Target, a YheU family protein from a gammaproteobacterium: MAEFVIVPYSKLSDCARKELIEEFITRDSCVWDGTLDEKREQILHALRTEQAVITFNTKSETADIRLTEQIKNFHNFNLSHD

Starting antibody Fv: VH: QVQLVQSGAEVKKPGSSVKVSCKASGGNLSYKVISWVRQAPGQGLEWMGWIIHIFGIPNYAQKFQGRVIITADESSNTAYMELNSLKSEDTAVYYCAKRLNENYDPDDYNNAVYLEIWGQGTMVTVSS VL: DIVLTQTPLSLPVSLGDQASISCRSSQSVDDSDGDNSLHWYLQKPGQSPKLLIYKISNRFSGVPDRFSGSGSGTDFTLKISRVEAEDLGVYFCSQDSYGSRLTFGAGTKLELK

Co-folded model of the target and the binder:
């Protein structure tokens, strides 16, 4: 099972949010469909409503946006600023 | 070629705090993880924690939980480690370090955390 | 946390000797599928640590082939087939288990007799 960290969307800067989303919507693996603008809006909605979460793999140093249902069996550390 | 350049040596009194900076040059930190490791004189290496630079999300070693604050400034490509309530036992060289990991393969789950790039170290001396 | 125990803590050698350094982990650290692994660093006096061996047996770029790593489970070994003066210093093993939390062995000082 892959180890990753849940990245809380609500605690990210606007710059970090924008950088991640703009990079993600250009991936072949992006599961949202449509124009880049349509993908952006769908992903923002999913993140705000917690239908999607941001995951970070600390070993590959990669971030993903995943559907919340897809991660229910993962072990993770819920990290927050301390 | 990425280099990590740390702030200069500091002399501190017990009970005070220190904040060490670690600036990357020759590349962006972005999604990179910066680890902090210290070494007391004549002793071994001790991992303190890491931070995911772009997200500003740290993870701390249990020994340092509550005393260490690791932060990141995305715009200046700089990470920081602050250690509070200093004691003489905190006298050490403090290092920042990271992986070089330039070749991500999403199908290769055998990536491991090993520290290829080290800062030059920052000596922090705690004395009355 | 996983404890790494290095032996010996001091290893006096003559140049040209073979040297062997042991690292034992408190829990299994395996190379299979790579979620956990063991690495080796060398720190020369006045310098930052430098990576030597990653993932048990892989030499990092520029590391001479006289260095080799082996082991599995809880027992790991770094060998130097013929010690040269540039090899003197302190060797640390390290592991990256669960949540990428790092631990280090206490170090083995390789020094001249």
């Amino acid at each position: 099972m892959a180890e990753f960290v849940i990245v809380p969307y609500s605690k990210l800067s606007d710059c970090a949010r924008k950088e991640l989303i703009e990079e993600f919507i250009t991936r072949d693996s992006c599961v949202w469909d449509g124009t880049l603008d349509e993908k952006r809006e769908q992903i923002l909605h999913a993140l705000r409503t917690e239908q999607a979460v941001i995951t970070f793999n600390t070993k590959s140093e990669t971030a993903d946006i995943r559907l919340t249902e897809q991660i229910k069996n993962f072990h993770n550390f819920n990290l927050s600023h301390d | 070629q990425v280099q990590l350049v740390q702030s200069g040596a500091e002399v501190k009194k017990p009970g005070s705090s220190v904040k060490v900076s670690c600036k990357a040059s020759g590349g962006n930190l972005s999604y990179k993880v910066i680890s902090w490791v210290r070494q007391a004189p004549g002793q071994g290496l001790e991992w303190m924690g890491w931070i995911i630079h772009i997200f500003g999300i740290p993870n701390y070693a249990q020994k340092f939980q509550g005393r260490v604050i690791i932060t990141a400034d995305e715009s200046s490509n700089t990470a920081y480690m602050e250690l509070n309530s200093l004691k003489s036992e905190d006298t050490a060289v403090y290092y920042c370090a990271k992986r070089l990991n330039e070749n991500y393969d999403p199908d290769d789950y055998n990536n491991a955390v090993y520290l290829e790039i080290w800062g030059q170290g920052t000596m922090v001396t705690v004395s009355s | 946390d996983i404890v790494l125990t290095q032996t010996p803590l001091s290893l006096p050698v003559s140049l040209g000797d073979q040297a062997s350094i042991s690292c034992r982990s408190s829990q299994s650290v395996d190379d299979s599928d790579g979620d956990n692994s063991l690495h080796w660093y060398l720190q020369k006096p006045g310098q930052s640590p430098k990576l030597l061996i990653y993932k048990i047996s892989n030499r990092f770029s520029g590391v001479p082939d006289r260095f080799s790593g082996s082991g599995s489970g809880t027992d790991f070994t770094l060998k130097i087939s013929r010690v040269e003066a540039e090899d003197l210093g302190v060797y640390f093993c390290s592991q990256d288990s669960y949540g990428s939390r790092l631990t280090f062995g206490a170090g083995t000082k390789l020094e001249l007799k």

Residues are numbered sequentially along each chain; H: and L: mark the antibody's heavy and light chains, and target residues have no prefix. All structures and outcomes were computed rather than measured, and real binding may differ.

At the start, heavy-chain side chains covered a hydrophobic patch formed by the target's Val7, Leu12, Leu20, Phe56 and Ala63. Both chains met the loop bearing Thr58 and Lys59, while the light chain also reached Glu3.

## Variant 1

With L:aspartate 33 to histidine, the binder was predicted to bind less tightly than the starting design. The histidine rested against Met1, whereas the aspartate had no steady partner, so the contacts did not explain the decline.

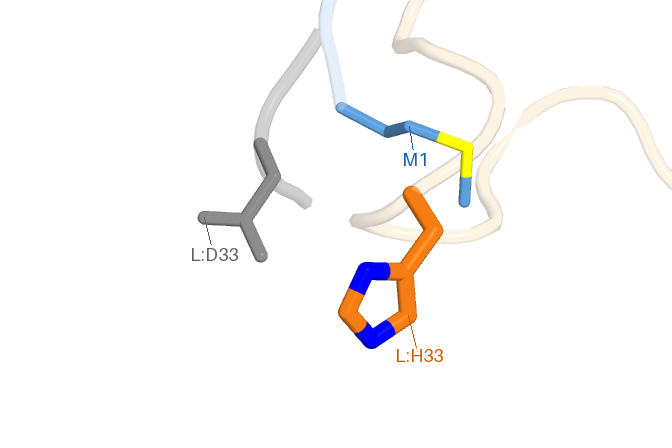
L:aspartate 33 to histidine beside Met1, with the old binder superposed (old side chain gray, new orange, target residues blue). Dashes in these pictures mark polar contacts in a single prediction; a bond that most other predictions lack is treated as absent in the text.

## Variant 2

Together, H:arginine 99 to lysine and L:serine 32 to tyrosine pushed predicted binding upward, giving a new running best. The lysine preserved a hydrogen bond to the Lys59 backbone. Unlike the serine, the tyrosine lay against Met1 and Glu3, and neighbouring L:Asp31 gained a salt bridge with Lys59. Neither replacement could be credited separately.

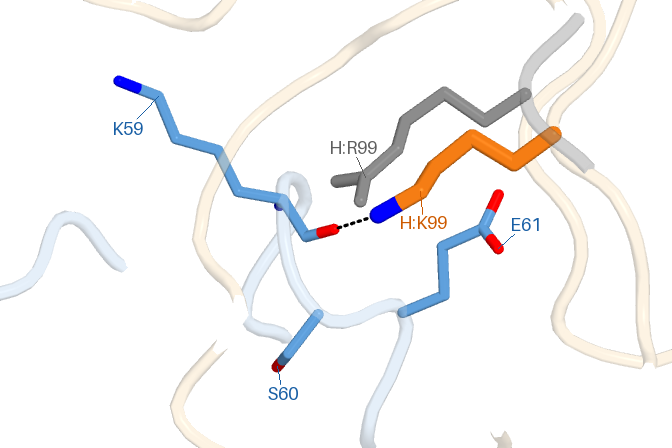
H:arginine 99 to lysine, with Lys59, Ser60 and Glu61.

## Variant 3

The modelled grip of the L:glycine 99 to tyrosine variant tightened, and it became the running best. This CDR-L3 position kept its backbone hydrogen bond to Glu3, while the ring settled against Glu3, Phe4, Val5, His75, Asn76 and Phe77 and the hydroxyl bonded to the Asn76 backbone. The tyrosine probably helped by burying strand surface that glycine could not reach.

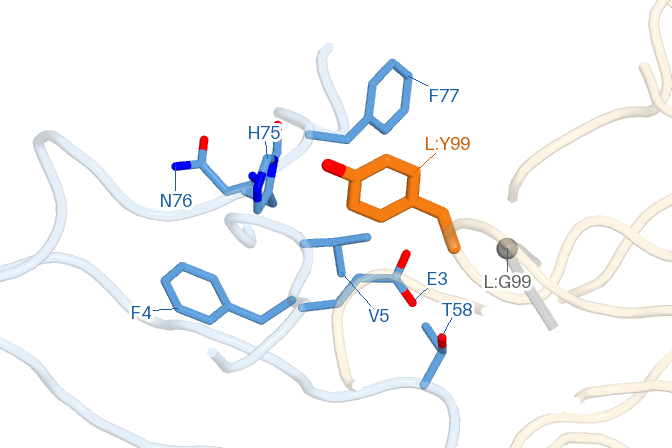
L:glycine 99 to tyrosine, with Glu3 to Val5 and His75 to Phe77.

## Variant 4

With H:tyrosine 31 to tryptophan and H:asparagine 110 to lysine, the binder was expected to bind less tightly. The tryptophan retained Leu20 and Ala63 but lost Phe56, suggesting that the larger ring fitted the patch less well. H:110 only grazed Lys59 and Ser60 in either form, although its new charge may also have mattered.

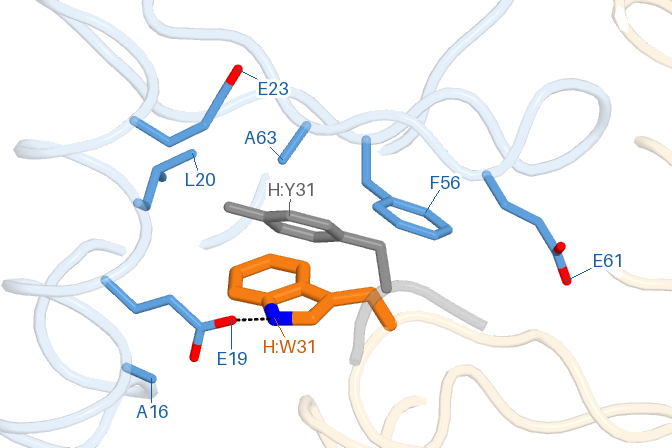
H:tyrosine 31 to tryptophan, with Leu20, Phe56 and Ala63.

## Variant 5

Combining H:phenylalanine 55 to alanine with L:serine 100 to leucine pushed predicted binding sharply downward. The CDR-H2 phenylalanine had spanned Val7, Leu12, Leu20 and Ala63; alanine reached only Val7. The leucine exchanged a hydrogen bond to Thr58 for packing against Thr58 and Phe77. Either loss could have been costly.

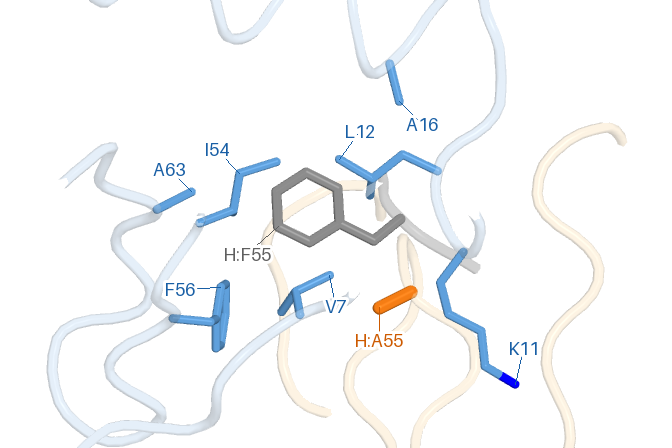
H:phenylalanine 55 to alanine, with Val7, Leu12 and Ala63.

## Variant 6

The computed grip of the L:serine 100 to lysine variant loosened greatly. Lysine touched Phe77 but gave up the Thr58 hydrogen bond, and L:Asp96 lost its backbone bond to Lys59. A long, charged side chain seemed ill suited to this position beside the target loop.

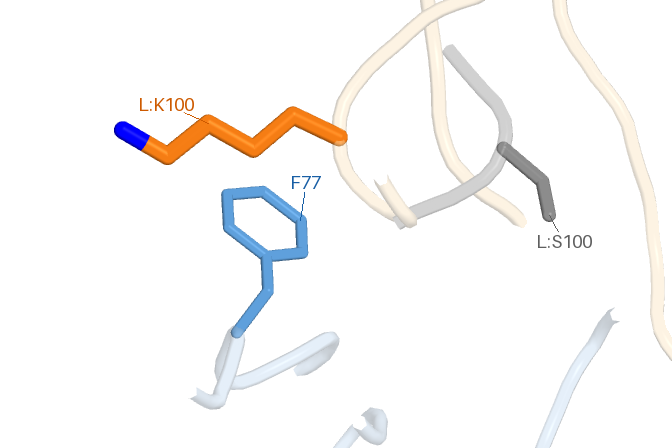
L:serine 100 to lysine beside Phe77, with the old binder superposed.

## Variant 7

With H:serine 30 to arginine and L:tyrosine 32 to aspartate, the binder was predicted to bind less tightly. The arginine formed a salt bridge with Glu19, which serine had only brushed. However, the aspartate lost the ring's contacts with Glu3 and His75, and the bridges from L:Asp31 to Lys59 and H:Lys32 to Glu61 disappeared, plausibly outweighing that gain.

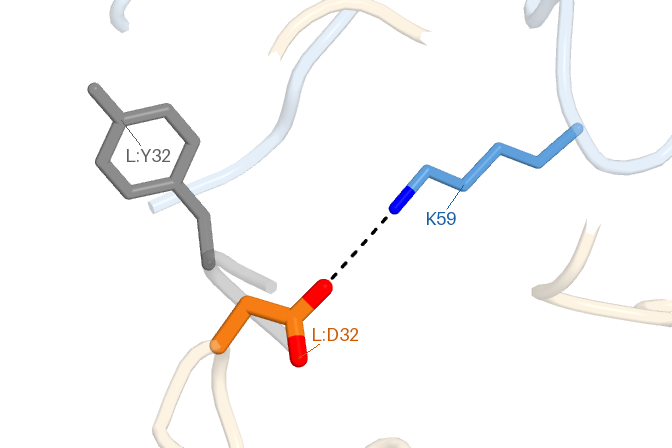
L:tyrosine 32 to aspartate near Lys59, with the old binder superposed.

## Variant 8

Pairing H:asparagine 59 to glutamine with H:lysine 99 to isoleucine drove expected binding steeply downward. The glutamine no longer rested on Leu79, and isoleucine, lacking a polar side chain, lost the bond to the Lys59 backbone. The binder also shifted on the target, further obscuring each replacement's share.

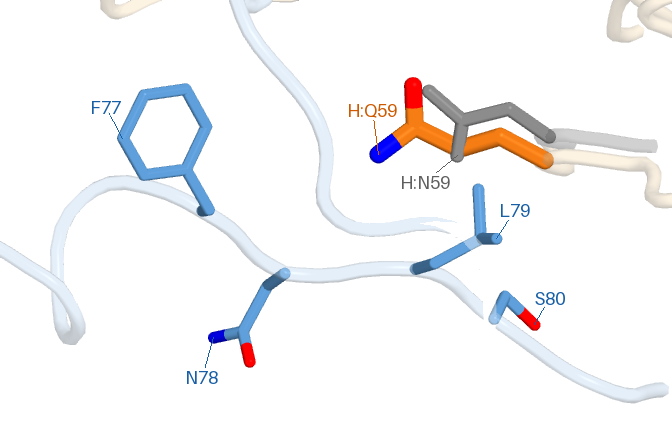
H:asparagine 59 to glutamine, with Phe77 to Ser80.

## Variant 9

The modelled grip of the L:serine 100 to arginine variant loosened greatly. Arginine forfeited the Thr58 hydrogen bond and found no stable partner. As with lysine, a long cation apparently could not substitute for a compact hydroxyl group.

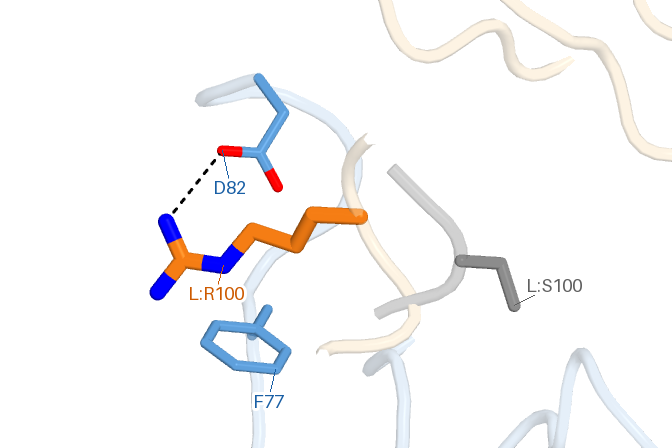
L:serine 100 to arginine near Phe77 and Asp82, with the old binder superposed.

## Variant 10

With H:valine 113 to leucine, the binder was predicted to bind about as tightly, and the running best was retained. Valine had leaned on Lys59, whereas leucine merely skimmed Thr58. That CDR-H3 contact seemed dispensable, though gains and losses elsewhere may have cancelled.

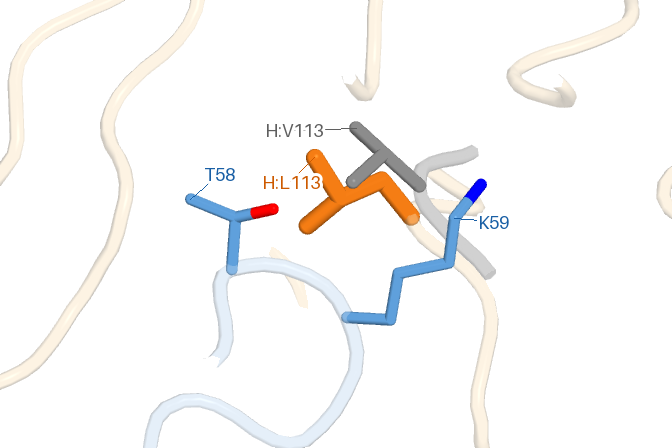
H:valine 113 to leucine, with Thr58 and Lys59.

## Variant 11

Together, H:proline 58 to serine and L:serine 100 to threonine pushed computed binding downward. H:58 hardly met Leu79 before or after, and threonine kept the Thr58 hydrogen bond while adding packing there. These contacts left the decline unexplained, although L:Tyr99 did lose its hold on Asn76.

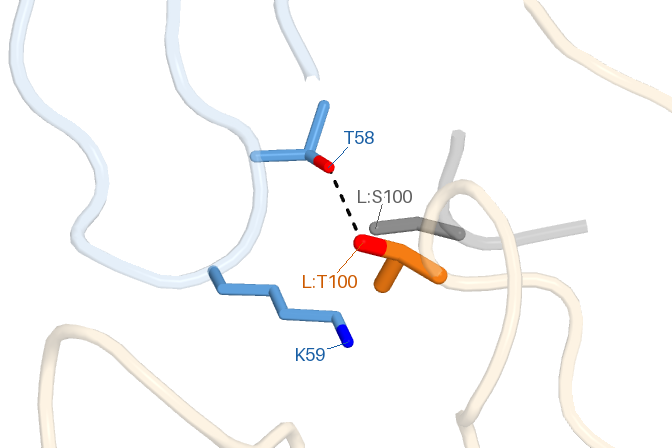
L:serine 100 to threonine, with Thr58 and Lys59.

## Variant 12

The predicted grip of the variant carrying H:phenylalanine 55 to isoleucine and H:lysine 99 to aspartate loosened drastically. The complex could not be modelled reliably, so new contacts were unknown. The replacements had removed both a ring from the hydrophobic patch and a hydrogen-bond donor to the Lys59 backbone.

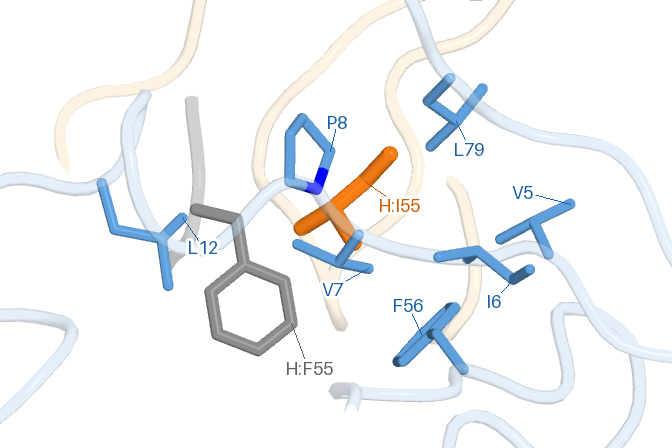
H:phenylalanine 55 to isoleucine, overlaid on the earlier pose, with Val7, Leu12 and Phe56.

## Variant 13

With H:isoleucine 57 to leucine and H:glutamate 116 to glycine, the binder was expected to bind more tightly, and both replacements entered the running best. Leucine kept the contacts with Pro8 and Leu79, and H:116 had no steady partner in either form. Meanwhile, H:Lys99 switched to the Thr58 backbone and L:Ser100 gained hydrogen bonds to Thr58. Firmer anchoring of this loop may have helped, but neither replacement was tested alone.

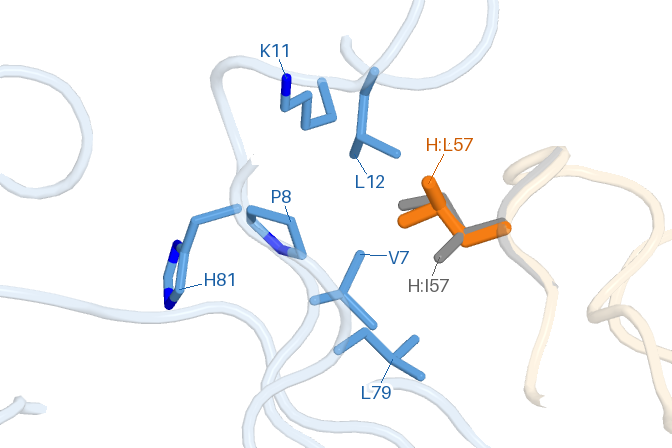
H:isoleucine 57 to leucine, with Pro8 and Leu79.

## Variant 14

On its own, H:phenylalanine 55 to leucine pushed predicted binding downward. Leucine still met Val7 and Leu12 but fell short of Ala63, and H:Tyr31 lost Leu20. Hydrophobicity alone seemed insufficient without the ring's reach.

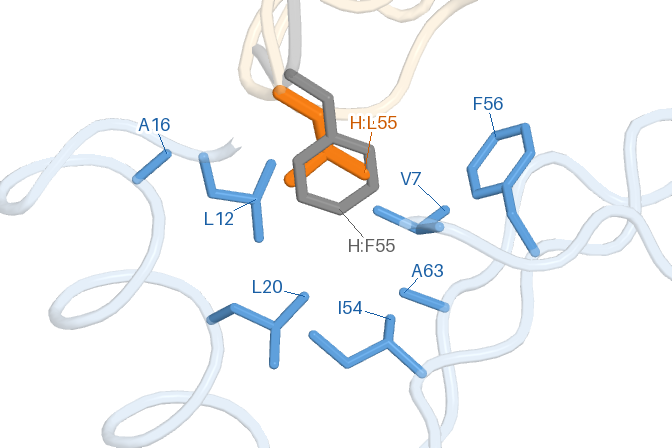
H:phenylalanine 55 to leucine, with Val7, Leu12, Leu20 and Ala63.

## Variant 15

The modelled grip of the variant with H:valine 33 to isoleucine and H:phenylalanine 55 to asparagine loosened greatly. Isoleucine preserved the Phe56 contact and the backbone bond to Glu61, while its packing moved from Glu61 to Thr58. Asparagine retained only Val7; a small polar group on this nonpolar patch was a plausible cause.

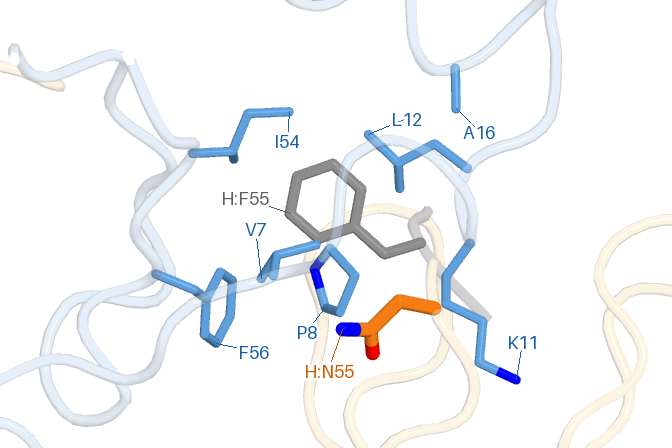
H:phenylalanine 55 to asparagine, with Val7, Leu12 and Phe56.

## Variant 16

With H:proline 58 to leucine and L:aspartate 33 to leucine, the binder was predicted to bind far less tightly. H:Leu58 reached Asp82, where proline had only skirted Leu79. L:Leu33 could not make the hydrogen bond to the Ala2 backbone that the aspartate had by then acquired. Losing that bond, or proline's constraint on CDR-H2, may have contributed.

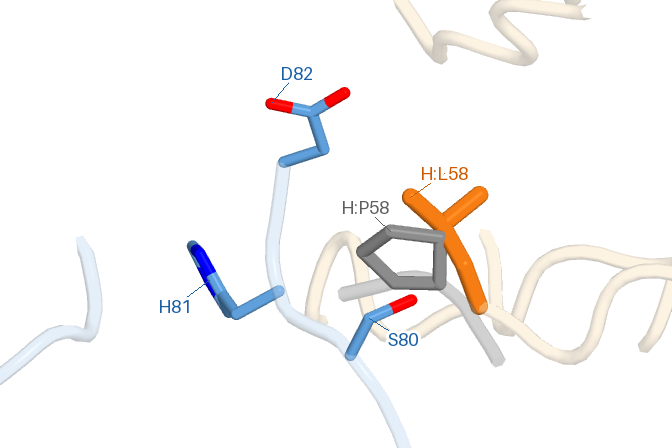
H:proline 58 to leucine, with Ser80, His81 and Asp82.

## Variant 17

Replacement of L:tyrosine 99 with phenylalanine left computed binding essentially where it was, and the running best was kept. The ring covered the same residues, plus His75, and the backbone bond to Glu3 persisted. The hydroxyl's bond to Asn76 was lost, implying that the ring mattered more.

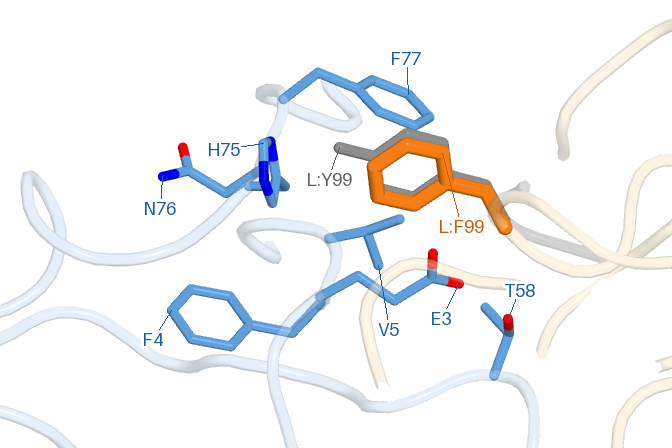
L:tyrosine 99 to phenylalanine, with Glu3 to Val5 and His75 to Phe77.

## Variant 18

The predicted grip of the variant combining H:leucine 57 to asparagine and L:tyrosine 99 to arginine loosened greatly. Asparagine left Pro8 and Leu79, arginine kept none of the ring's contacts, and the binder moved on the target. Polar groups probably suited these surfaces poorly, although the two effects were inseparable.

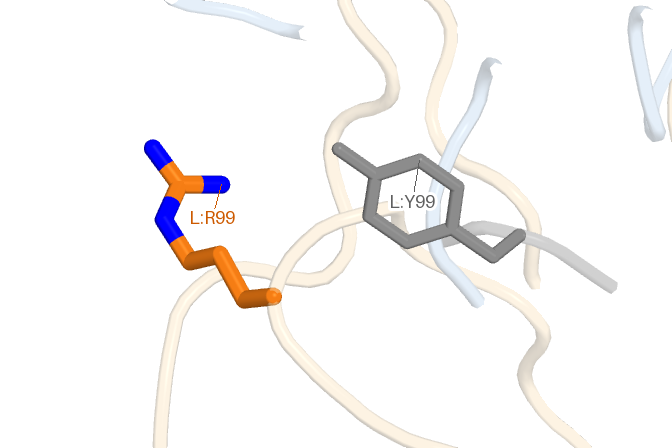
L:tyrosine 99 to arginine, with the old binder superposed and no target residue near enough to draw.

## What the target favored

Variant 13 was the best design overall, predicted to bind far more tightly than the start through a confidently modelled interface. It carried H:Leu57, H:Lys99, H:Gly116, L:Tyr32 and L:Tyr99.

Final sequence: VH: QVQLVQSGAEVKKPGSSVKVSCKASGGNLSYKVISWVRQAPGQGLEWMGWIIHIFGLPNYAQKFQGRVIITADESSNTAYMELNSLKSEDTAVYYCAKKLNENYDPDDYNNAVYLGIWGQGTMVTVSS VL: DIVLTQTPLSLPVSLGDQASISCRSSQSVDDYDGDNSLHWYLQKPGQSPKLLIYKISNRFSGVPDRFSGSGSGTDFTLKISRVEAEDLGVYFCSQDSYYSRLTFGAGTKLELK

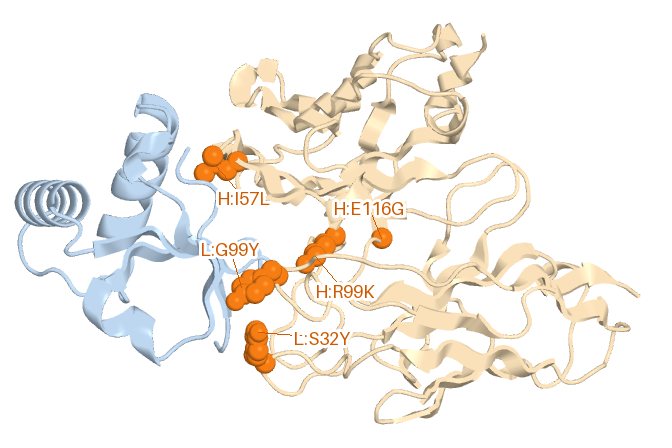
The final complex, with the target pale blue, the binder pale orange and the replaced side chains as orange spheres.

The predictions favored aromatic rings on two surfaces: phenylalanine at H:55, alongside H:Tyr31, on the patch around Val7, Leu12 and Ala63, and tyrosine or phenylalanine at L:99 against Phe4, Val5 and Phe77. With less certainty, since they changed only in pairs, they also favored tyrosine at L:32 and an aliphatic residue at H:57 against Pro8 and Leu79. At the Thr58–Lys59 loop they favored polar partners: a small serine at L:100, a basic hydrogen-bond donor at H:99 and an aspartate at L:31.

The changes to avoid, on these predictions, were smaller side chains at H:55 and long cations at L:100. Every variant that replaced L:Asp33 or H:Pro58 also fared worse, though only L:Asp33 was tested alone.